Q: How does a binder hold on to a patch where greasy valine and isoleucine side chains lie among a tyrosine, a histidine, amides and a lysine? It has to cover the nonpolar surface without stranding the polar groups. The target is an archaeal SprT-like domain-containing protein, possibly just one domain of it, and the binder is a 90-residue minibinder.

The target sequence: MNTDQALIIGKQILKQHNIFDWNIEIDRAKKRLGCCHWKTKKITLSKEFTELNNEAIILNTIKHEVAHIIAGYTAGHGQYWKVICKIVGCNDSRFVDSSIINRPKGKRIYICPICKETYTYNRILKRNYSCITCSTKNNNGKYTEKYKLILK

The starting binder: QDELKFQVFVVKDFLKRYGFEYADEYIKEVDEASKDGDLKTFIEKMKEIREKMKKSSSFLILKKFDRLLDFLEEAFEEYEKSQASAAPAQ

Predicted structure:
């Protein structure tokens, strides 16, 4: 689902439930799709999760967070929260079946074009690096474009 | 007992959030309906309030209240089953 559309719809859902002191924003979470931030009064949606999943999943996630706001911080996933889920039109705790949610790819894989050795990082590299094996063997451990690691 | 108290709380909370200028009148009716102590009768009286809400509430609010009524009926059915699971006389 498009993230700008998700924010527009999320703001409409907040308004439909008379929630005027909370906002909805996009974040870079990699382990969860949605979250309530109680101190800042924000719902956050993961950019990558939102982009990988359909509208029905994203709407249910937003409504899930809205149900938490309505039920209050201490309600958790208890009986009162389940009633609020029914009222707002989201699935209850049974929707925790994570097998239907598409998840972001974990790690970035770089490969040496010469020896095919792979290097794994948690983020896109901002600097150019050469293959350690090839550079050590053939270029005194110094960077050279010939051995530049390429995002796979 | 505790189920009736819970249902009274949930309906009143709904009316406070979505009832706007009519909330106080309907909340008085909910309190009056709860005095008989019978859960089935309470739910039927909540359906009567739903019909009155046609005149004062938007379609979207009515749809939310209908979902609440569905939950109350499901909870009542579960409550009855838990009472019926006691070993009955043959």
């Amino acid at each position: 689902m498009n993230t700008d559309q998700a924010l527009i719809i999320g703001k409409q859902i907040l308004k439909q439930h008379n929630i005027f002191d909370w906002n909805i924003e996009i974040d870079r979470a990699k382990k969860r799709l949605g979250c309530c931030h109680w101190k800042t009064k924000k719902i956050t949606l993961s950019k990558e999760f939102t982009e990988l999943n359909n509208e029905a999943i994203i709407l249910n996630t937003i409504k899930h967070e809205v149900a938490h706001i309505i039920a209050g911080y201490t309600a958790g996933h208890g009986q009162y929260w389940k009633v609020i889920c029914k009222i707002v039109g989201c699935n209850d705790s049974r929707f925790v079946d994570s097998s239907i949610i598409n998840r972001p790819k974990g790690k970035r894989i770089y490969i040496c074009p010469i020896c095919k050795e792979t290097y794994t990082y948690n983020r896109i590299l901002k600097r150019n690096y050469s293959c350690i094996t090839c550079s050590t063997k053939n270029n005194n451990g110094k960077y050279t474009e010939k051995y530049k690691l390429i995002l796979k | 007992q505790d189920e009736l108290k819970f249902q009274v709380f949930v309906v009143k909370d709904f009316l406070k959030r979505y009832g706007f200028e009519y909330a106080d009148e309907y909340i008085k009716e909910v309190d009056e309906a709860s005095k008989d102590g019978d859960l089935k009768t309470f739910i039927e009286k909540m359906k009567e309030i739903r019909e009155k809400m046609k005149k004062s509430s938007s379609f979207l609010i009515l749809k939310k209240f209908d979902r609440l009524l569905d939950f109350l009926e499901e909870a009542f059915e579960e409550y009855e089953k838990s009472q019926a699971s006691a070993a009955p006389a043959q």

A: All structures and binding effects here are model predictions, with no experiment behind them. The starting binder covers the patch with two helices. From helix 1, Phe6, Phe9 and Val10 gather around target Tyr80, Phe14 lies against target Ile87, and Arg17 and Tyr18 form hydrogen bonds near target His17. From helix 4, Lys64, Arg67 and Leu68 meet target Ile87, Phe71 covers target Val83, and Glu74 pairs with target Lys86.

Q: What does p.Asp13Ile do in the binder's helix 1?

A: This design is predicted to bind much more weakly than the start. Asp13 forms a hydrogen bond with target Tyr80, which an isoleucine side chain cannot do. The position may need a polar group, but the model finds no reliable placement for this binder, so that is an inference. The start is kept.

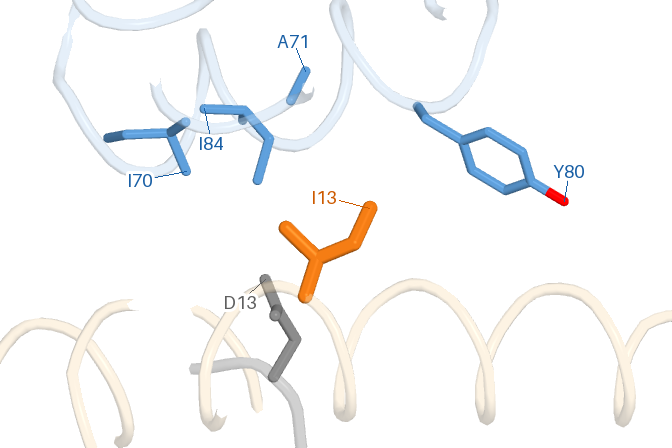
The p.Asp13Ile substitution, with the old side chain in gray, the new one in orange and target residues, including Tyr80 and Ile84, in blue. Dashes in these pictures mark polar contacts in a single prediction; the description keeps to bonds found in a majority of the models.

Q: What about p.Asp13Asn together with p.Leu62Met, p.Arg67Asn and p.Lys81Arg in helix 4?

A: Predicted binding is about unchanged, and the start stays. Asn13 only grazes target Tyr80. Arg67 lies against target Lys86 and Ile87 and bonds to the latter's backbone, whereas the shorter Asn67 hardly reaches Lys86. Binder positions 62 and 81 make no lasting contact before or after. The substitutions could each be neutral, or could offset one another.

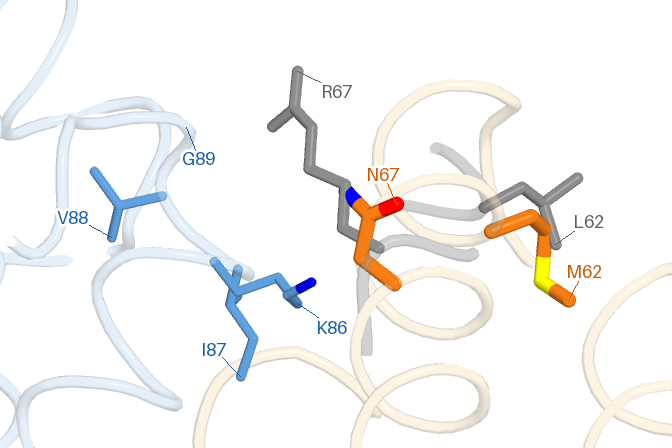
The p.Arg67Asn and p.Leu62Met substitutions, with target Lys86 through Gly89.

Q: And p.Phe6Tyr, p.Lys64Arg, p.Arg67Ile and p.Phe71Met?

A: They make a poorer predicted binder and are dropped. Phe6 spans target Gln79, Tyr80 and Val83, while Tyr6 engages only Tyr80, adding a hydrogen bond to its backbone. Arg64 loses target His17, Ile67 loses the backbone bond to target Ile87, and Met71 still meets target Val83. Packing by binder Val10 and Leu68 also thins, and Glu74's salt bridge goes. No single substitution can be blamed.

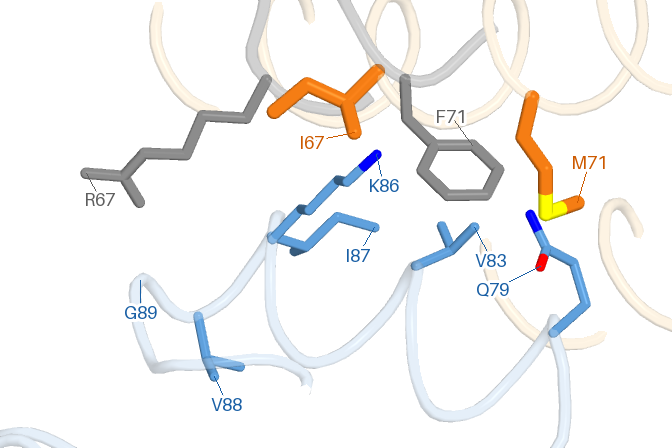
The p.Arg67Ile and p.Phe71Met substitutions, with target Val83, Lys86 and Ile87.

Q: How do p.Phe6Thr, p.Val10Asn, p.Arg17Ile and p.Phe71Thr fare?

A: The design is expected to be a far weaker binder, so the start remains. Its bound position is too uncertain to give new contacts. Three nonpolar side chains around target Val83 become small or polar, plausibly uncovering it, although replacing Arg17, which rests on target Ile70, may also matter.

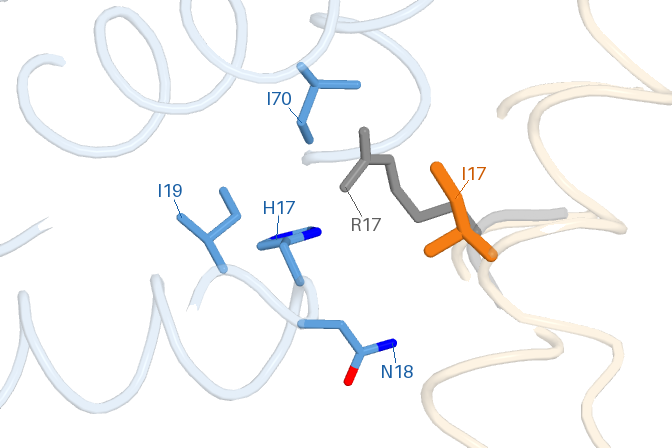
The p.Arg17Ile substitution overlaid on the earlier pose, with target His17, Asn18 and Ile70.

Q: What happens with p.Asp13Asn alone?

A: It is predicted to bind more tightly and becomes the best design so far. The contacts do not explain why: the hydrogen bond to target Tyr80 fades to a light touch, and binder Val10 leaves target Val83. Given the isoleucine result, perhaps this position suits a polar side chain that avoids the cost of stripping water from a charge.

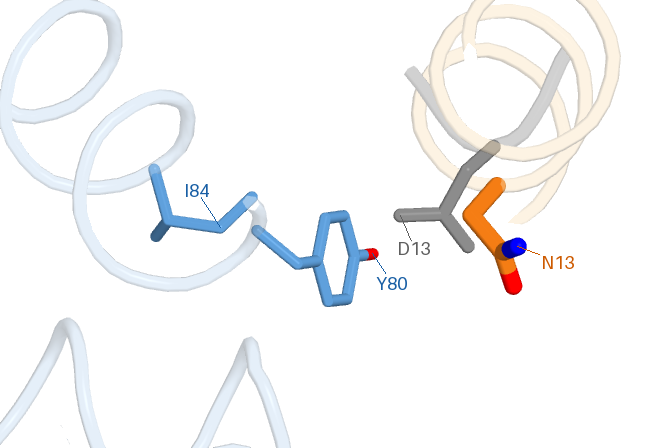
The p.Asp13Asn substitution, with target Tyr80 and Ile84.

Q: With Asn13 carried forward, what does p.Phe9Leu do in helix 1?

A: Binding is predicted to be weaker, so Phe9 stays. Its ring lies against target Tyr80, while leucine makes no stable contact with the target. Binder Asn13 gains a hydrogen bond to that tyrosine, apparently too little to replace the ring's reach and broad face.

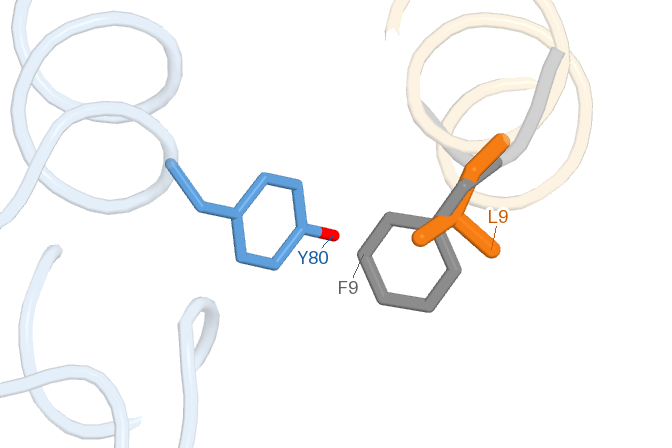
The p.Phe9Leu substitution, with target Tyr80.

Q: What of p.Phe6Tyr, p.Val10Tyr, p.Phe14Lys and p.Tyr18Ser, all in helix 1?

A: This is a much poorer predicted binder, and it is set aside. No dependable complex emerges. Tyrosine may crowd the space Val10 fills beside target Tyr80, lysine brings charge where Phe14 covers target Ile87, and serine lacks the ring that Tyr18 lays against target His17. Their effects cannot be separated.

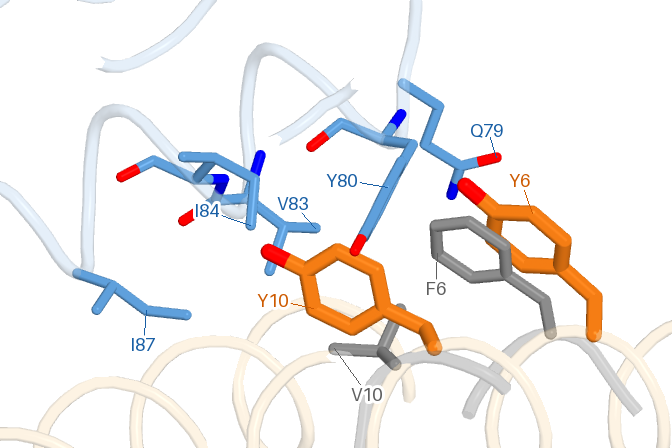
The p.Phe6Tyr and p.Val10Tyr substitutions overlaid on the earlier pose, with target Gln79, Tyr80 and Val83.

Q: And p.Glu3Arg, p.Val10Ala, p.Phe71Asn and p.Glu74Phe?

A: The design is predicted to bind far more weakly and is not kept. In the best design so far, Glu3 and Glu74 only brush the target, whereas Val10 and Phe71 sit against target Tyr80 and Val83, respectively. Losing that nonpolar bulk is a plausible cause, but there is no trustworthy new pose to check.

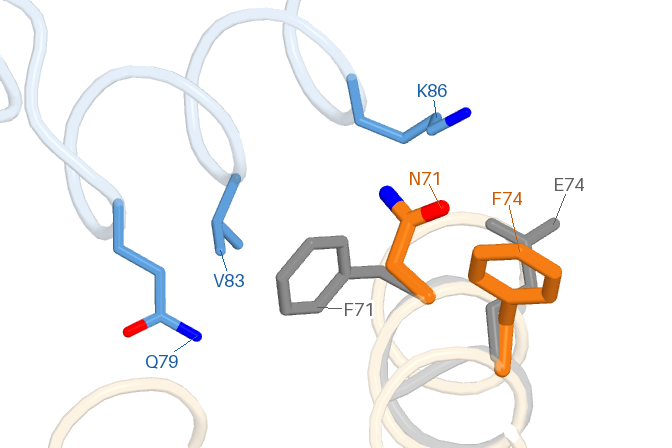
The p.Phe71Asn and p.Glu74Phe substitutions overlaid on the earlier pose, with target Gln79, Val83 and Lys86.

Q: What does p.Phe6Gln do by itself?

A: It gives a poorer predicted binder, so Phe6 is retained. Of the ring's three target partners, glutamine keeps only Tyr80, and the binder shifts. Binder Glu3 and Gln7 now reach Tyr80, Phe9 moves from it to target Gly72, and Arg17 loses its hold on target Ile70 and the His17 backbone. The phenyl ring seems to help seat the whole helix.

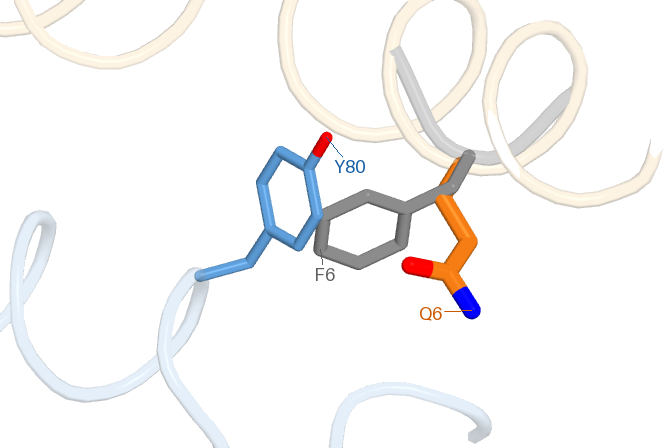
The p.Phe6Gln substitution beside target Tyr80, with the old binder overlaid on the new pose.

Q: How about p.Phe6Lys, p.Tyr18Phe, p.Leu68Ile and p.Glu74Pro?

A: A much weaker binder is expected, and none of these is carried forward. The model cannot place it with confidence, leaving only chemical guesses. Lysine puts charge in Phe6's nonpolar seat, Phe18 lacks the hydroxyl for bonding to target His17, Ile68 changes the shape facing target Ile87, and proline may distort helix 4.

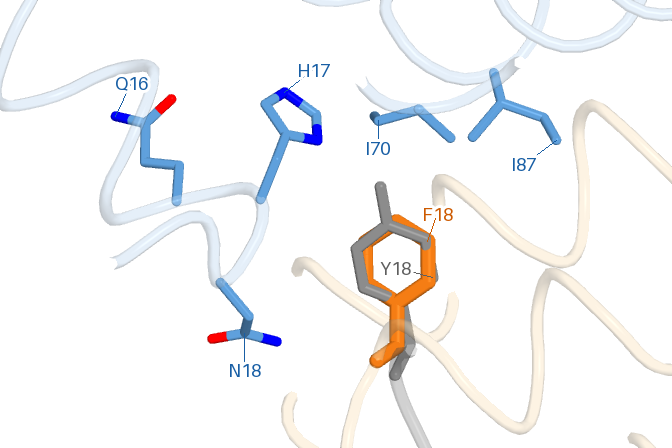
The p.Tyr18Phe substitution overlaid on the earlier pose, with target His17, Ile70 and Ile87.

Q: And p.Glu3Leu, p.Phe6Val, p.Phe9Gln and p.Tyr18Thr?

A: This design too is predicted to bind much more weakly and is discarded. It removes two rings from target Tyr80 and one from target His17. The replacements probably cannot cover the same surface, though how this binder would sit is unresolved.

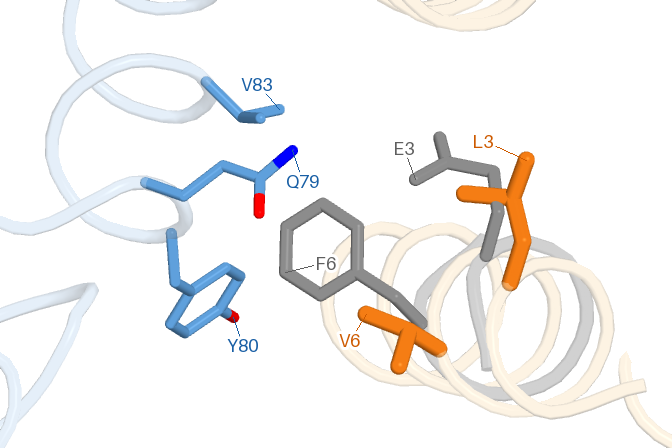
The p.Phe6Val and p.Glu3Leu substitutions overlaid on the earlier pose, with target Gln79, Tyr80 and Val83.

Q: What does p.Arg67Val do in helix 4?

A: It is predicted to bind about equally well, so Arg67 stays. Valine still lies against target Lys86 and Ile87 but gives up the backbone hydrogen bond. Binder Phe6 also loses target Val83, and Lys64 loses target His17. Arginine's charge and hydrogen bond therefore appear dispensable when some packing remains.

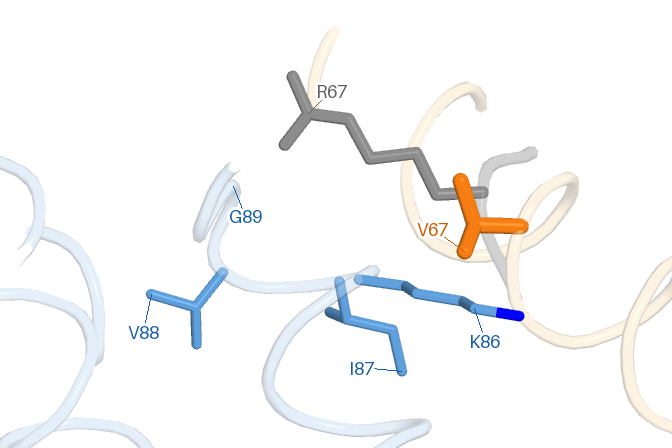
The p.Arg67Val substitution, with target Lys86 through Gly89.

Q: And p.Arg17Phe in helix 1?

A: The result is a far poorer predicted binder, which is not kept. Binder Arg17 rests on target Ile70, bonds to the backbone of target His17 and makes a backbone hydrogen bond with target Asn18. Phenylalanine keeps Ile70 and adds target Ile19, but both bonds vanish. This edge of the site seems to need a polar partner more than extra grease.

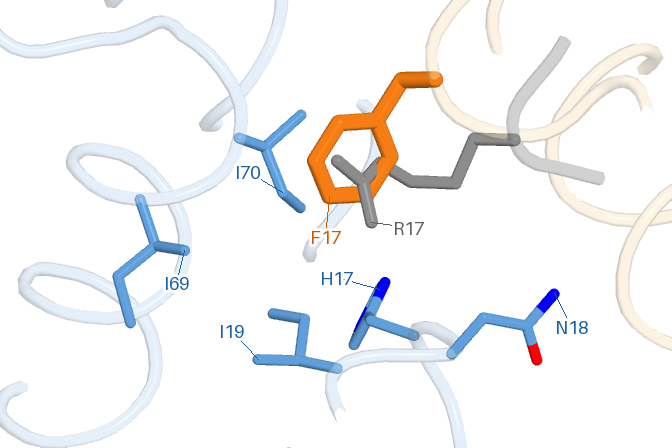
The p.Arg17Phe substitution, with target His17, Asn18, Ile19 and Ile70.

Q: What about p.Lys64Leu in helix 4?

A: It is expected to be a stronger binder and becomes the best design so far. Leucine meets target His17 and Ile87 just as lysine does, probably supplying the packing without bringing a charge against that surface. Nearby, binder Leu60 gains contact with target Gln16, while Arg67 leaves target Lys86.

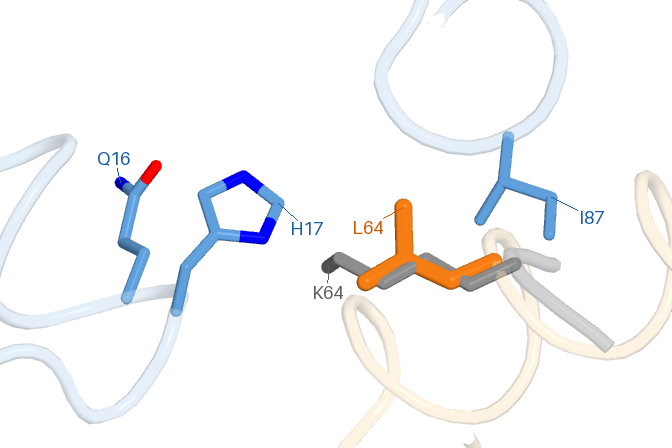
The p.Lys64Leu substitution, with target Gln16, His17 and Ile87.

Q: On top of Asn13 and Leu64, what do p.Lys45Arg and p.Met53Val in helix 3 do, along with p.Leu60Phe and p.Ser82Arg in helix 4?

A: The design is predicted to bind more tightly, and all four are kept. Where Leu60 touches target Gln16, the larger Phe60 covers His17 too, although binder Phe20 loses target Asn18. The other three positions have no lasting target contact before or after. The new ring is a plausible explanation, but no design isolates it.

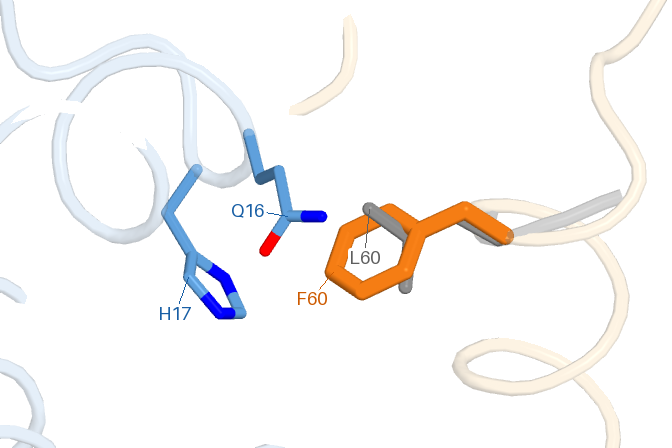
The p.Leu60Phe substitution, with target Gln16 and His17.

Q: Which design is best overall?

A: That one, a far better predicted binder than the start, with a confidently modelled interface. It carries p.Asp13Asn, p.Lys45Arg, p.Met53Val, p.Leu60Phe, p.Lys64Leu and p.Ser82Arg.

Its sequence: QDELKFQVFVVKNFLKRYGFEYADEYIKEVDEASKDGDLKTFIERMKEIREKVKKSSSFFILKLFDRLLDFLEEAFEEYEKRQASAAPAQ

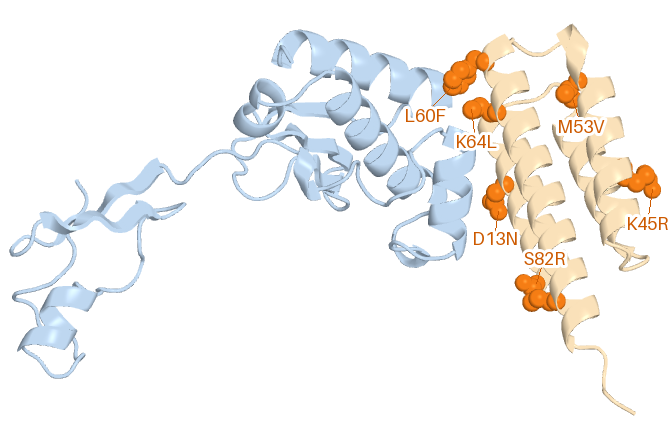
The final complex, with the target in pale blue, the binder in pale orange and side chains that differ from the start as orange spheres.

Q: So what does this target want from a binder?

A: The predictions favor a nonpolar center, with aromatic rings at binder positions 6 and 9 against target Tyr80 and leucine at 64 against target His17 and Ile87. At the edge, they favor hydrogen-bonding arginine at binder position 17 and neutral, polar asparagine at 13. Single substitutions support each of these, and suggest that position 67 tolerates valine.

The case for binder Val10, Phe14, Tyr18, Phe60, Leu68 and Phe71, and for Glu74's salt bridge to target Lys86, is less direct, resting on contacts and grouped substitutions. The predictions argue against shrinking the rings around target Tyr80, putting hydrophobic side chains at binder positions 13 or 17, and swapping several packing residues at once for small, polar or charged ones.